# Editing a minibinder against a YhcH/YjgK/YiaL family protein

The target, a YhcH/YjgK/YiaL family protein from Desulfovibrio: MILDRLENWSRYFSSPLMDQVRACLAGLGPDSALGERPIQDRDAWVNVFEGRLRPLDQALFEAHRIYADVQVVLAGQDSCGWAPLAGLVPQGEYDPAKDVAFFQLPSSPPDFFTLQPGLFAVFFPDDGHLPQIGGPGTVLKAVAKIRVDLLK

The starting binder, 66 residues long: GKLYEGKANWIGIEVEVEVYIDEEKKKYRLYVNVPAEQKEADTYEELLELLEDYGVDLDNLEEEEV

The two are predicted to dock like this:
Amino acid sequence: MILDRLENWSRYFSSPLMDQVRACLAGLGPDSALGERPIQDRDAWVNVFEGRLRPLDQALFEAHRIYADVQVVLAGQDSCGWAPLAGLVPQGEYDPAKDVAFFQLPSSPPDFFTLQPGLFAVFFPDDGHLPQIGGPGTVLKAVAKIRVDLLK
Amino acid sequence: GKLYEGKANWIGIEVEVEVYIDEEKKKYRLYVNVPAEQKEADTYEELLELLEDYGVDLDNLEEEEV
């Protein structure tokens, strides 16, 4: 996974597609409208949404196979768990329509970080992630989906 | 306000579903607790399509008093 300040984006990405993703994310703020913003066909898009915070015991780890996540907080904060996918036990089946699979919480506490405005996180397919832990309350987020084979 | 709520089974996972109406924007809002997603729909038909994506039949949700 990656966790860094948005100003450090070019340490990781330098393609025209990822420049467009950065430009979209950098233009978002606490007053941005909800909804999807296309970047390039089904290769990349950004969704802005109001996420509900949830207690840990009501959450499952998730991972994606086709797309990587770029997650940014626009208002509030997001306590996010992380674990390597290889050590997680699946729960349910992979849904190819949503590109998502879920995993049981491990018996040991996962590693946590706080995603705040100005930061970005990248979750690759091997990154199990557990976003929006805490509450009660909400967080305003942007999530970019980018085909993993186009992350450059 | 909230119009409907309930539980559904999606891909072998029990999910909690809530449906709202945003009167100012004239949109429906669907919340699913796993993966903690929110979607919007402009029409009732679009809302039914979103619910179907999670294997949810609106008739199986409880209607809320507004």
């Amino acid at each position: 996974m990656i966790l860094d300040r948005l100003e450090n984006w070019s340490r990781y990405f330098s393609s025209p597609l990822m420049d467009q993703v950065r430009a979209c994310l950098a233009g978002l703020g606490p007053d941005s409208a909800l909804g999807e913003r296309p970047i390039q066909d089904r290769d990349a898009w950004v969704n802005v949404f109001e996420g509900r915070l949830r207690p840990l015991d009501q959450a499952l780890f998730e991972a994606h196979r086709i797309y990587a996540d770029v997650q940014v907080v626009l208002a509030g904060q997001d306590s996010c768990g992380w674990a390597p996918l290889a050590g997680l036990v699946p729960q349910g089946e992979y849904d190819p329509a949503k590109d998502v699979a879920f995993f049981q919480l491990p018996s040991s506490p996962p590693d946590f970080f706080t995603l705040q405005p100005g930061l970005f996180a990248v979750f690759f397919p091997d990154d199990g992630h557990l976003p929006q832990i805490g509450g009660p309350g909400t967080v305003l987020k942007a999530v970019a989906k980018i085909r993993v084979d186009l992350l450059k | 306000g909230k119009l409907y709520e309930g539980k559904a089974n999606w891909i072998g996972i029990e999910v909690e579903v809530e449906v709202y109406i945003d009167e100012e924007k004239k949109k429906y809002r669907l919340y699913v607790n796993v993966p903690a997603e929110q979607k919007e729909a402009d029409t009732y038909e679009e809302l039914l399509e979103l619910l179907e994506d999670y294997g949810v039949d609106l008739d199986n949700l409880e209607e809320e008093e507004v």

The site includes a hydrophobic patch, formed by target L60, V100 and F102, and charged groups such as target R52, R54, D95 and K98. All structures and binding outcomes here are computed, not measured.

Each step edits the template, the best binder so far, and is compared with it. The starting binder is the first template.

## Step 1: Y31R

Binder Y31 rests against target R52. Would Y31R loosen the modelled grip?

Prediction: Yes, greatly. No reliable pose emerges, perhaps because a positive charge replaces an aromatic ring beside another arginine.

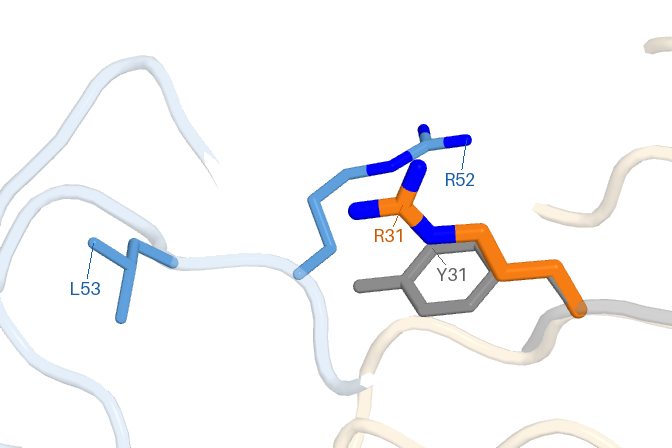
Y31R overlaid near target R52 and L53, with the old side chain gray, the new one orange and target residues blue. Only one of the repeated predictions is pictured each time, with dashes for its possible hydrogen bonds; only those that persist from model to model count as bonds in the text.

## Step 2: Y31K+P35S

Binder Y31 meets target R52, and binder P35 lies on target F102. Does Y31K+P35S improve on the template?

Prediction: No, it is a large setback, with no dependable pose. Lysine may repel the arginine, and serine offers less nonpolar surface; either could matter.

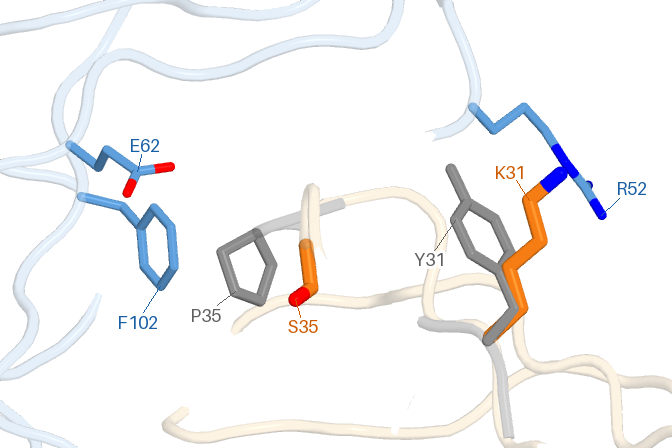
Y31K+P35S overlaid near target R52 and F102.

## Step 3: N33W

The backbone of binder N33 hydrogen-bonds to target R54. How would N33W change the interaction?

Prediction: It weakens sharply, and the binder's placement becomes uncertain. Tryptophan keeps the backbone atoms but may disturb the loop that positions them.

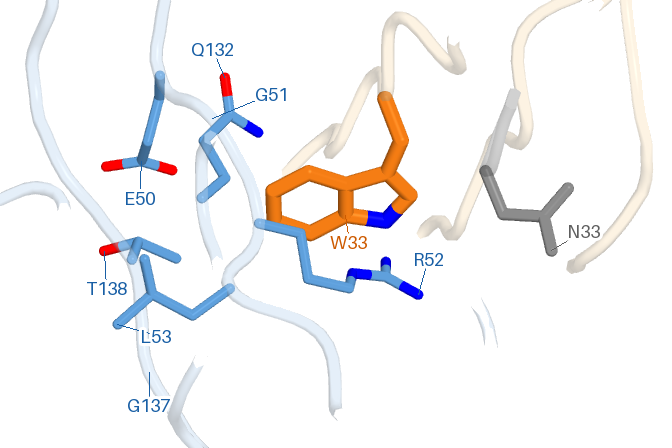
N33W overlaid near target R52, Q132 and T138.

## Step 4: I11H+Q38N

Binder I11 forms a backbone-to-backbone hydrogen bond with target E93 and touches E93, D95 and F102. Binder Q38 grazes target L34, F49 and E50. True or false: I11H+Q38N costs predicted binding.

Prediction: True, much is lost, and no convincing pose remains. Polar histidine may suit the phenylalanine poorly, though Q38N could contribute.

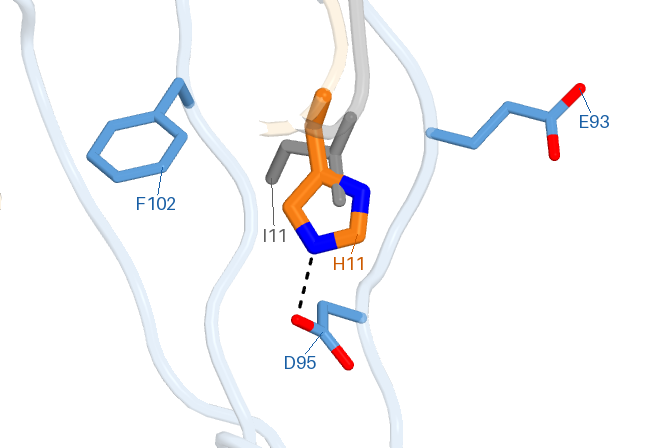
I11H beside target E93, D95 and F102.

## Step 5: E18L+A36R

Binder E18 forms a salt bridge with target R52, while binder A36 touches target R54. What would you anticipate from E18L+A36R?

Prediction: A steep decline, without a trustworthy pose. Removing an acid and adding a base both seem ill suited to two arginines.

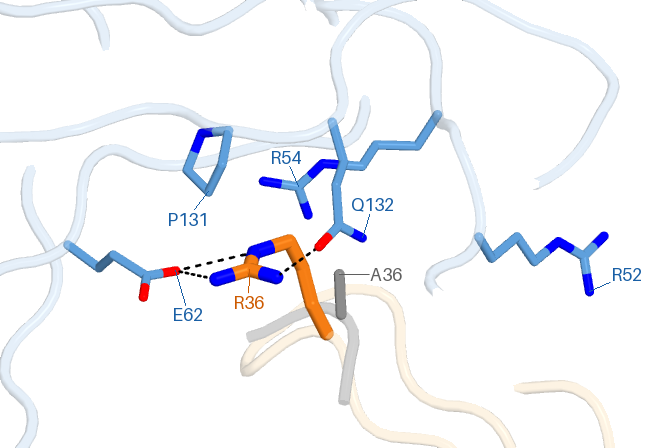
A36R near target R52, R54 and E62.

## Step 6: Y31F+N33R

Binder Y31 leans on target R52, and binder N33 bonds through its backbone to target R54. Would Y31F+N33R loosen the modelled grip?

Prediction: Yes, severely, leaving the pose unresolved. The ring survives, so the missing hydroxyl or the added positive charge may be responsible.

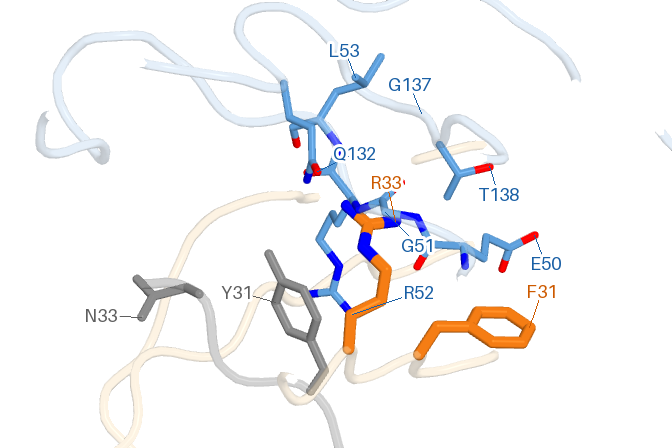
Y31F+N33R overlaid near target E50, R52 and Q132.

## Step 7: N33I+Q38R

Binder N33 has its backbone bond to target R54; binder Q38 brushes target L34, F49 and E50. Is N33I+Q38R an improvement?

Prediction: No, it falls far behind, with no clear placement. All three replacements of N33 fare badly, suggesting the loop prefers asparagine, although only N33W stands alone.

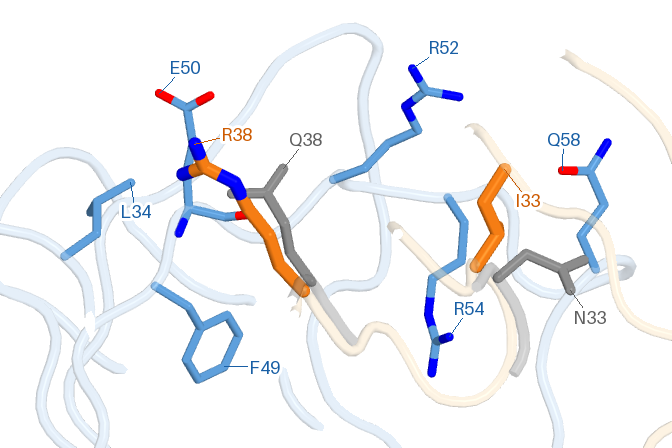
N33I+Q38R near target F49, E50 and R54.

## Step 8: I13M+E18D

Binder I13 nestles against target L60, Q91 and F102, and binder E18 pairs with target R52. How would I13M+E18D change the interaction?

Prediction: It weakens, and the pose is in doubt. Both edits are conservative, but methionine is more flexible and aspartate has less reach, so geometry may matter.

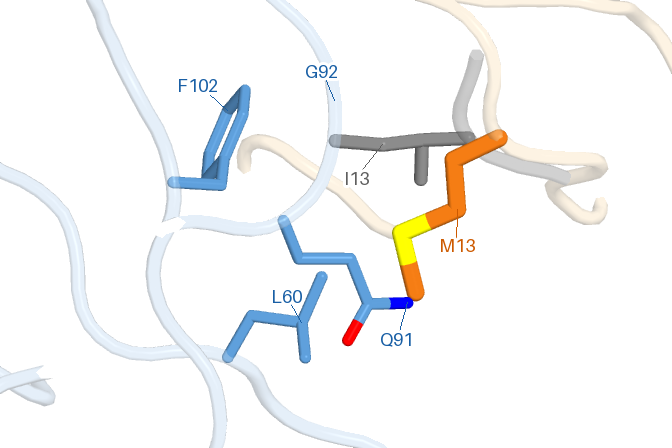
I13M overlaid near target L60, Q91 and F102.

## Step 9: G12L

Binder G12 only skims target G92. True or false: G12L costs predicted binding.

Prediction: True, heavily, and no firm pose is found. The slight contact explains little; the loop may need a backbone shape that glycine adopts easily.

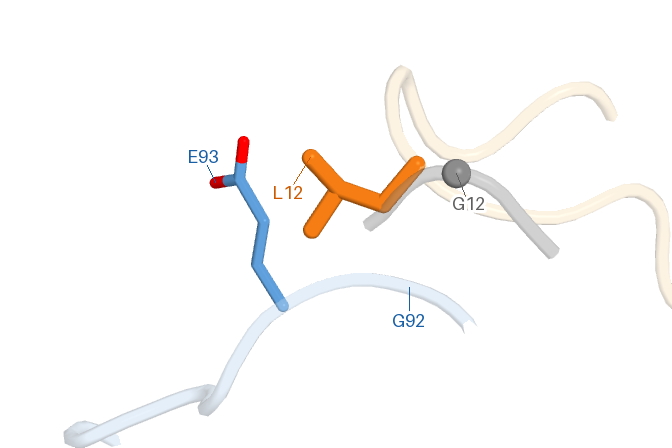
G12L overlaid near target G92 and E93.

## Step 10: R29Q

Binder R29 makes glancing contact with target L34 and E50. What would you expect from R29Q?

Prediction: A large decline, with an unreliable pose. Such light contacts hardly explain it, though attraction to the target's glutamate may be lost.

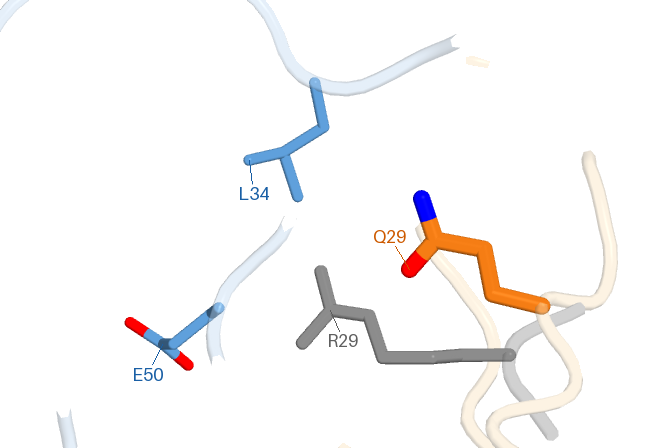
R29Q overlaid near target L34 and E50.

## Step 11: I13R

Binder I13 sits against target L60, Q91 and F102. Would I13R loosen the modelled grip?

Prediction: Yes, and the placement turns uncertain. A long, charged side chain probably fits this largely nonpolar spot less well than compact isoleucine.

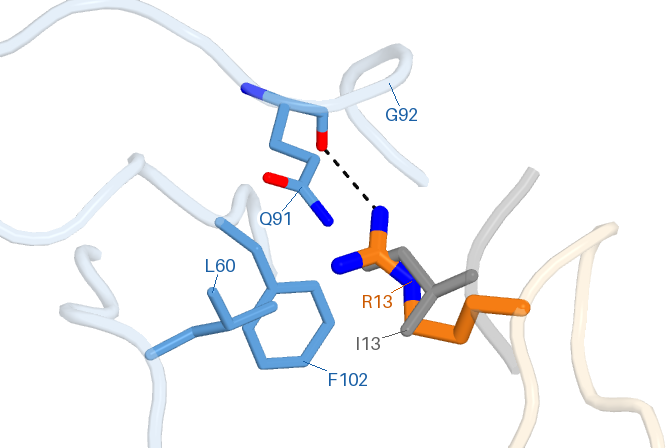
I13R beside target L60, Q91 and F102.

## Step 12: G12R

Binder G12 lies just within reach of target G92. Does G12R improve on the template?

Prediction: No, it is far worse, with no credible pose. Leucine and arginine fare alike despite their different chemistry, suggesting little tolerance for a sizeable side chain.

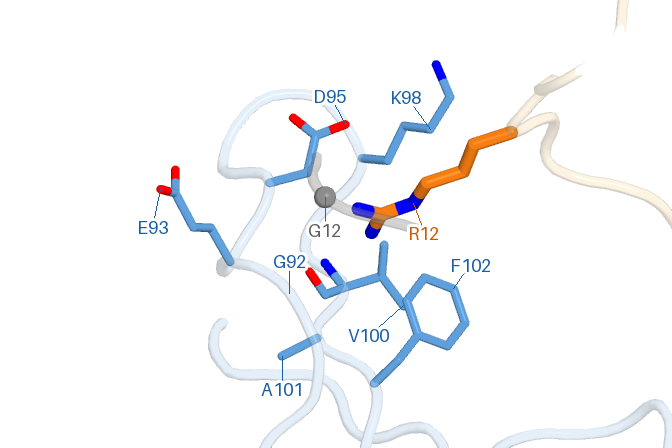
G12R overlaid near target G92, E93 and D95.

## Step 13: W10R+E40D

Binder W10 hydrogen-bonds to target D95 and covers D95, K98, V100 and F102. Binder E40 scarcely reaches target L34. How would W10R+E40D change the interaction?

Prediction: It weakens greatly, and no pose is secure. Losing the broad tryptophan ring is the likelier cause, though the edits are not separated.

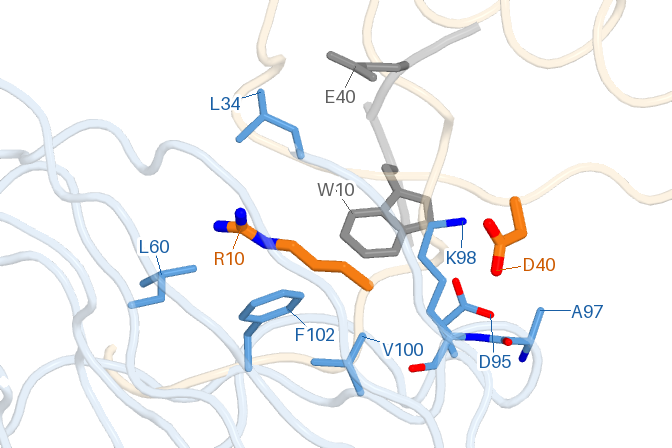
W10R+E40D overlaid near target L34, D95, K98 and F102.

## Step 14: E18F

Binder E18 pairs its negative charge with target R52. True or false: E18F costs predicted binding.

Prediction: True, and the pose is unsettled. Phenylalanine cannot form a salt bridge; together with the leucine and aspartate variants, this suggests both charge and length count.

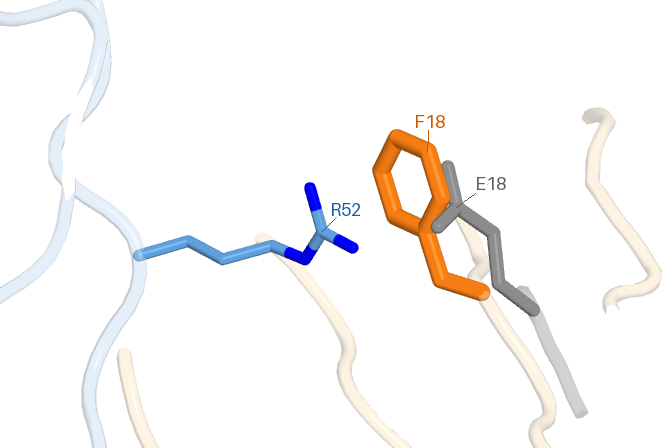
E18F beside target R52.

## Step 15: A36P

Binder A36, in a loop, rests on target R54. What would you anticipate from A36P?

Prediction: An improvement. P36 keeps that contact, adds one with target Q132, and hydrogen-bonds to Q132 through its backbone. Binder N33 gains a hydrogen bond to the backbone of target Q58. Proline may hold the loop in a favorable shape. A36P joins the template.

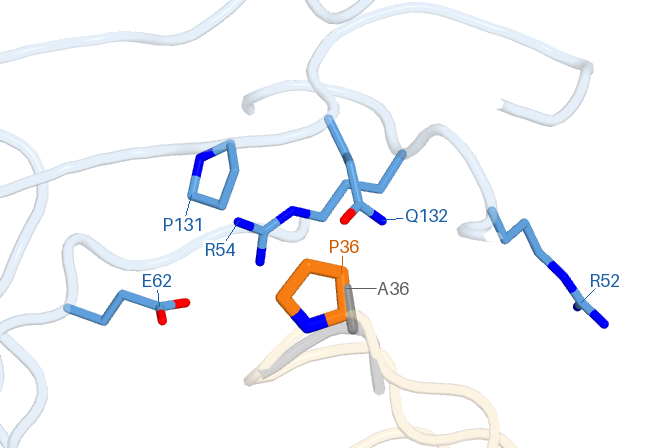
A36P near target R54, P131 and Q132.

## Step 16: P35I+E40S

Binder P35 lies on target F102, while binder E40 grazes target L34. Would P35I+E40S loosen the modelled grip?

Prediction: No, it tightens greatly. Yet I35 only brushes target R54 and F102, and S40 makes no lasting contact. Elsewhere, binder R29 gains a salt bridge with target E50, binder I13 reaches target G92, and binder D22 comes near the like-charged target E50. Binder P36 stops packing against target R54 and Q132.

The binder may settle into a better overall fit, but neither edit can be credited alone. Both join the template.

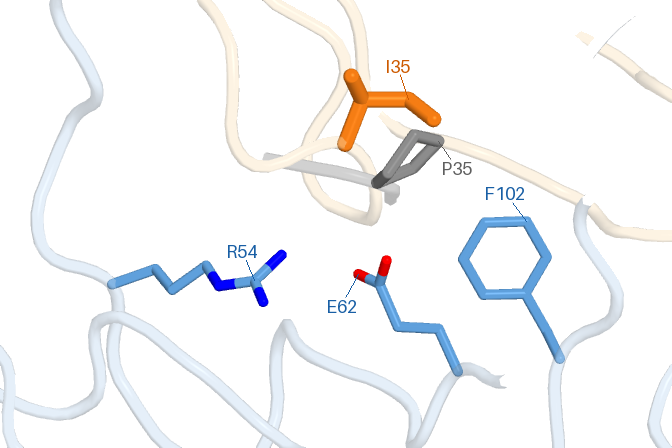
P35I near target R54, E62 and F102.

## Step 17: I13Y

Binder I13 now touches target L60, Q91, G92 and F102. Is I13Y an improvement?

Prediction: No, it is a major setback. Y13 keeps only target L60 and Q91, and binder W10 no longer packs against target D95. As the methionine and arginine variants also suggest, this spot seems to favor isoleucine's compact, branched shape.

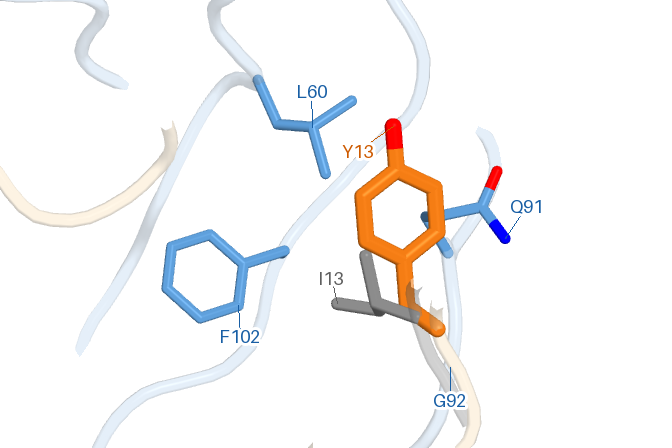
I13Y beside target L60, Q91, G92 and F102.

## Step 18: I11Y

Binder I11 bonds backbone to backbone with target E93 and touches D95 and F102. How would I11Y change the interaction?

Prediction: It weakens sharply. Y11 touches and hydrogen-bonds to target D95 but gives up E93 and F102, while binder W10 loses its packing on target D95. A ring here, as in the histidine variant, may push the loop out of position.

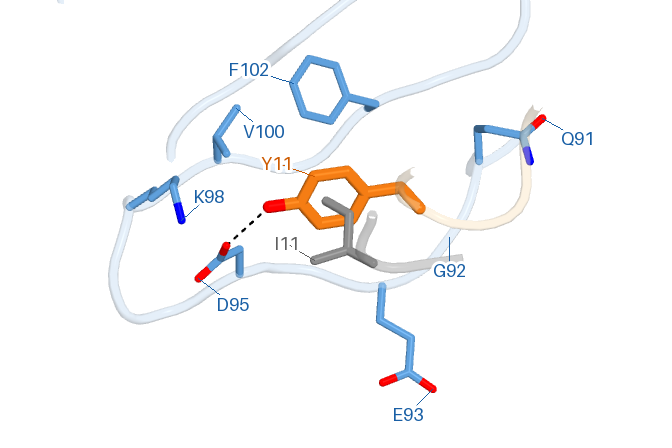
I11Y near target E93, D95 and F102.

## The resulting design

The best design carries P35I+A36P+E40S. It is predicted to bind far better than the starting binder, with a confidently modelled interface.

Its sequence: GKLYEGKANWIGIEVEVEVYIDEEKKKYRLYVNVIPEQKSADTYEELLELLEDYGVDLDNLEEEEV

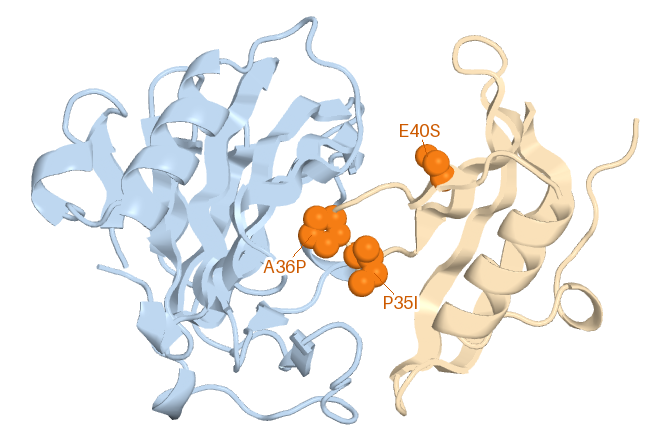
The final complex, with the target pale blue, the binder pale orange and the changed side chains as orange spheres.

## What this target wants

The predictions favor nonpolar cover around target F102: broad, aromatic W10, compact I11 and I13, and V34 on the binder. W10 also hydrogen-bonds to target D95, and the backbone of I11 to target E93. Between the isoleucines, glycine is preferred.

At target R52, the predictions favor a full-length acid, binder E18, and the ring of binder Y31. Target E50 pairs with a positive charge, binder R29.

In the binder's loop, the favored residues are N33, bonding to target R54 and Q58, and P36, which lies against target F49, E62 and P131 and bonds to Q132. Binder I35 and S40 are supported only as a pair.

The modelled results argue against positive charges beside the target's arginines, rings at binder positions 11 and 13, and bulk at 12 or 33. A light contact is no guarantee that a residue can be replaced freely.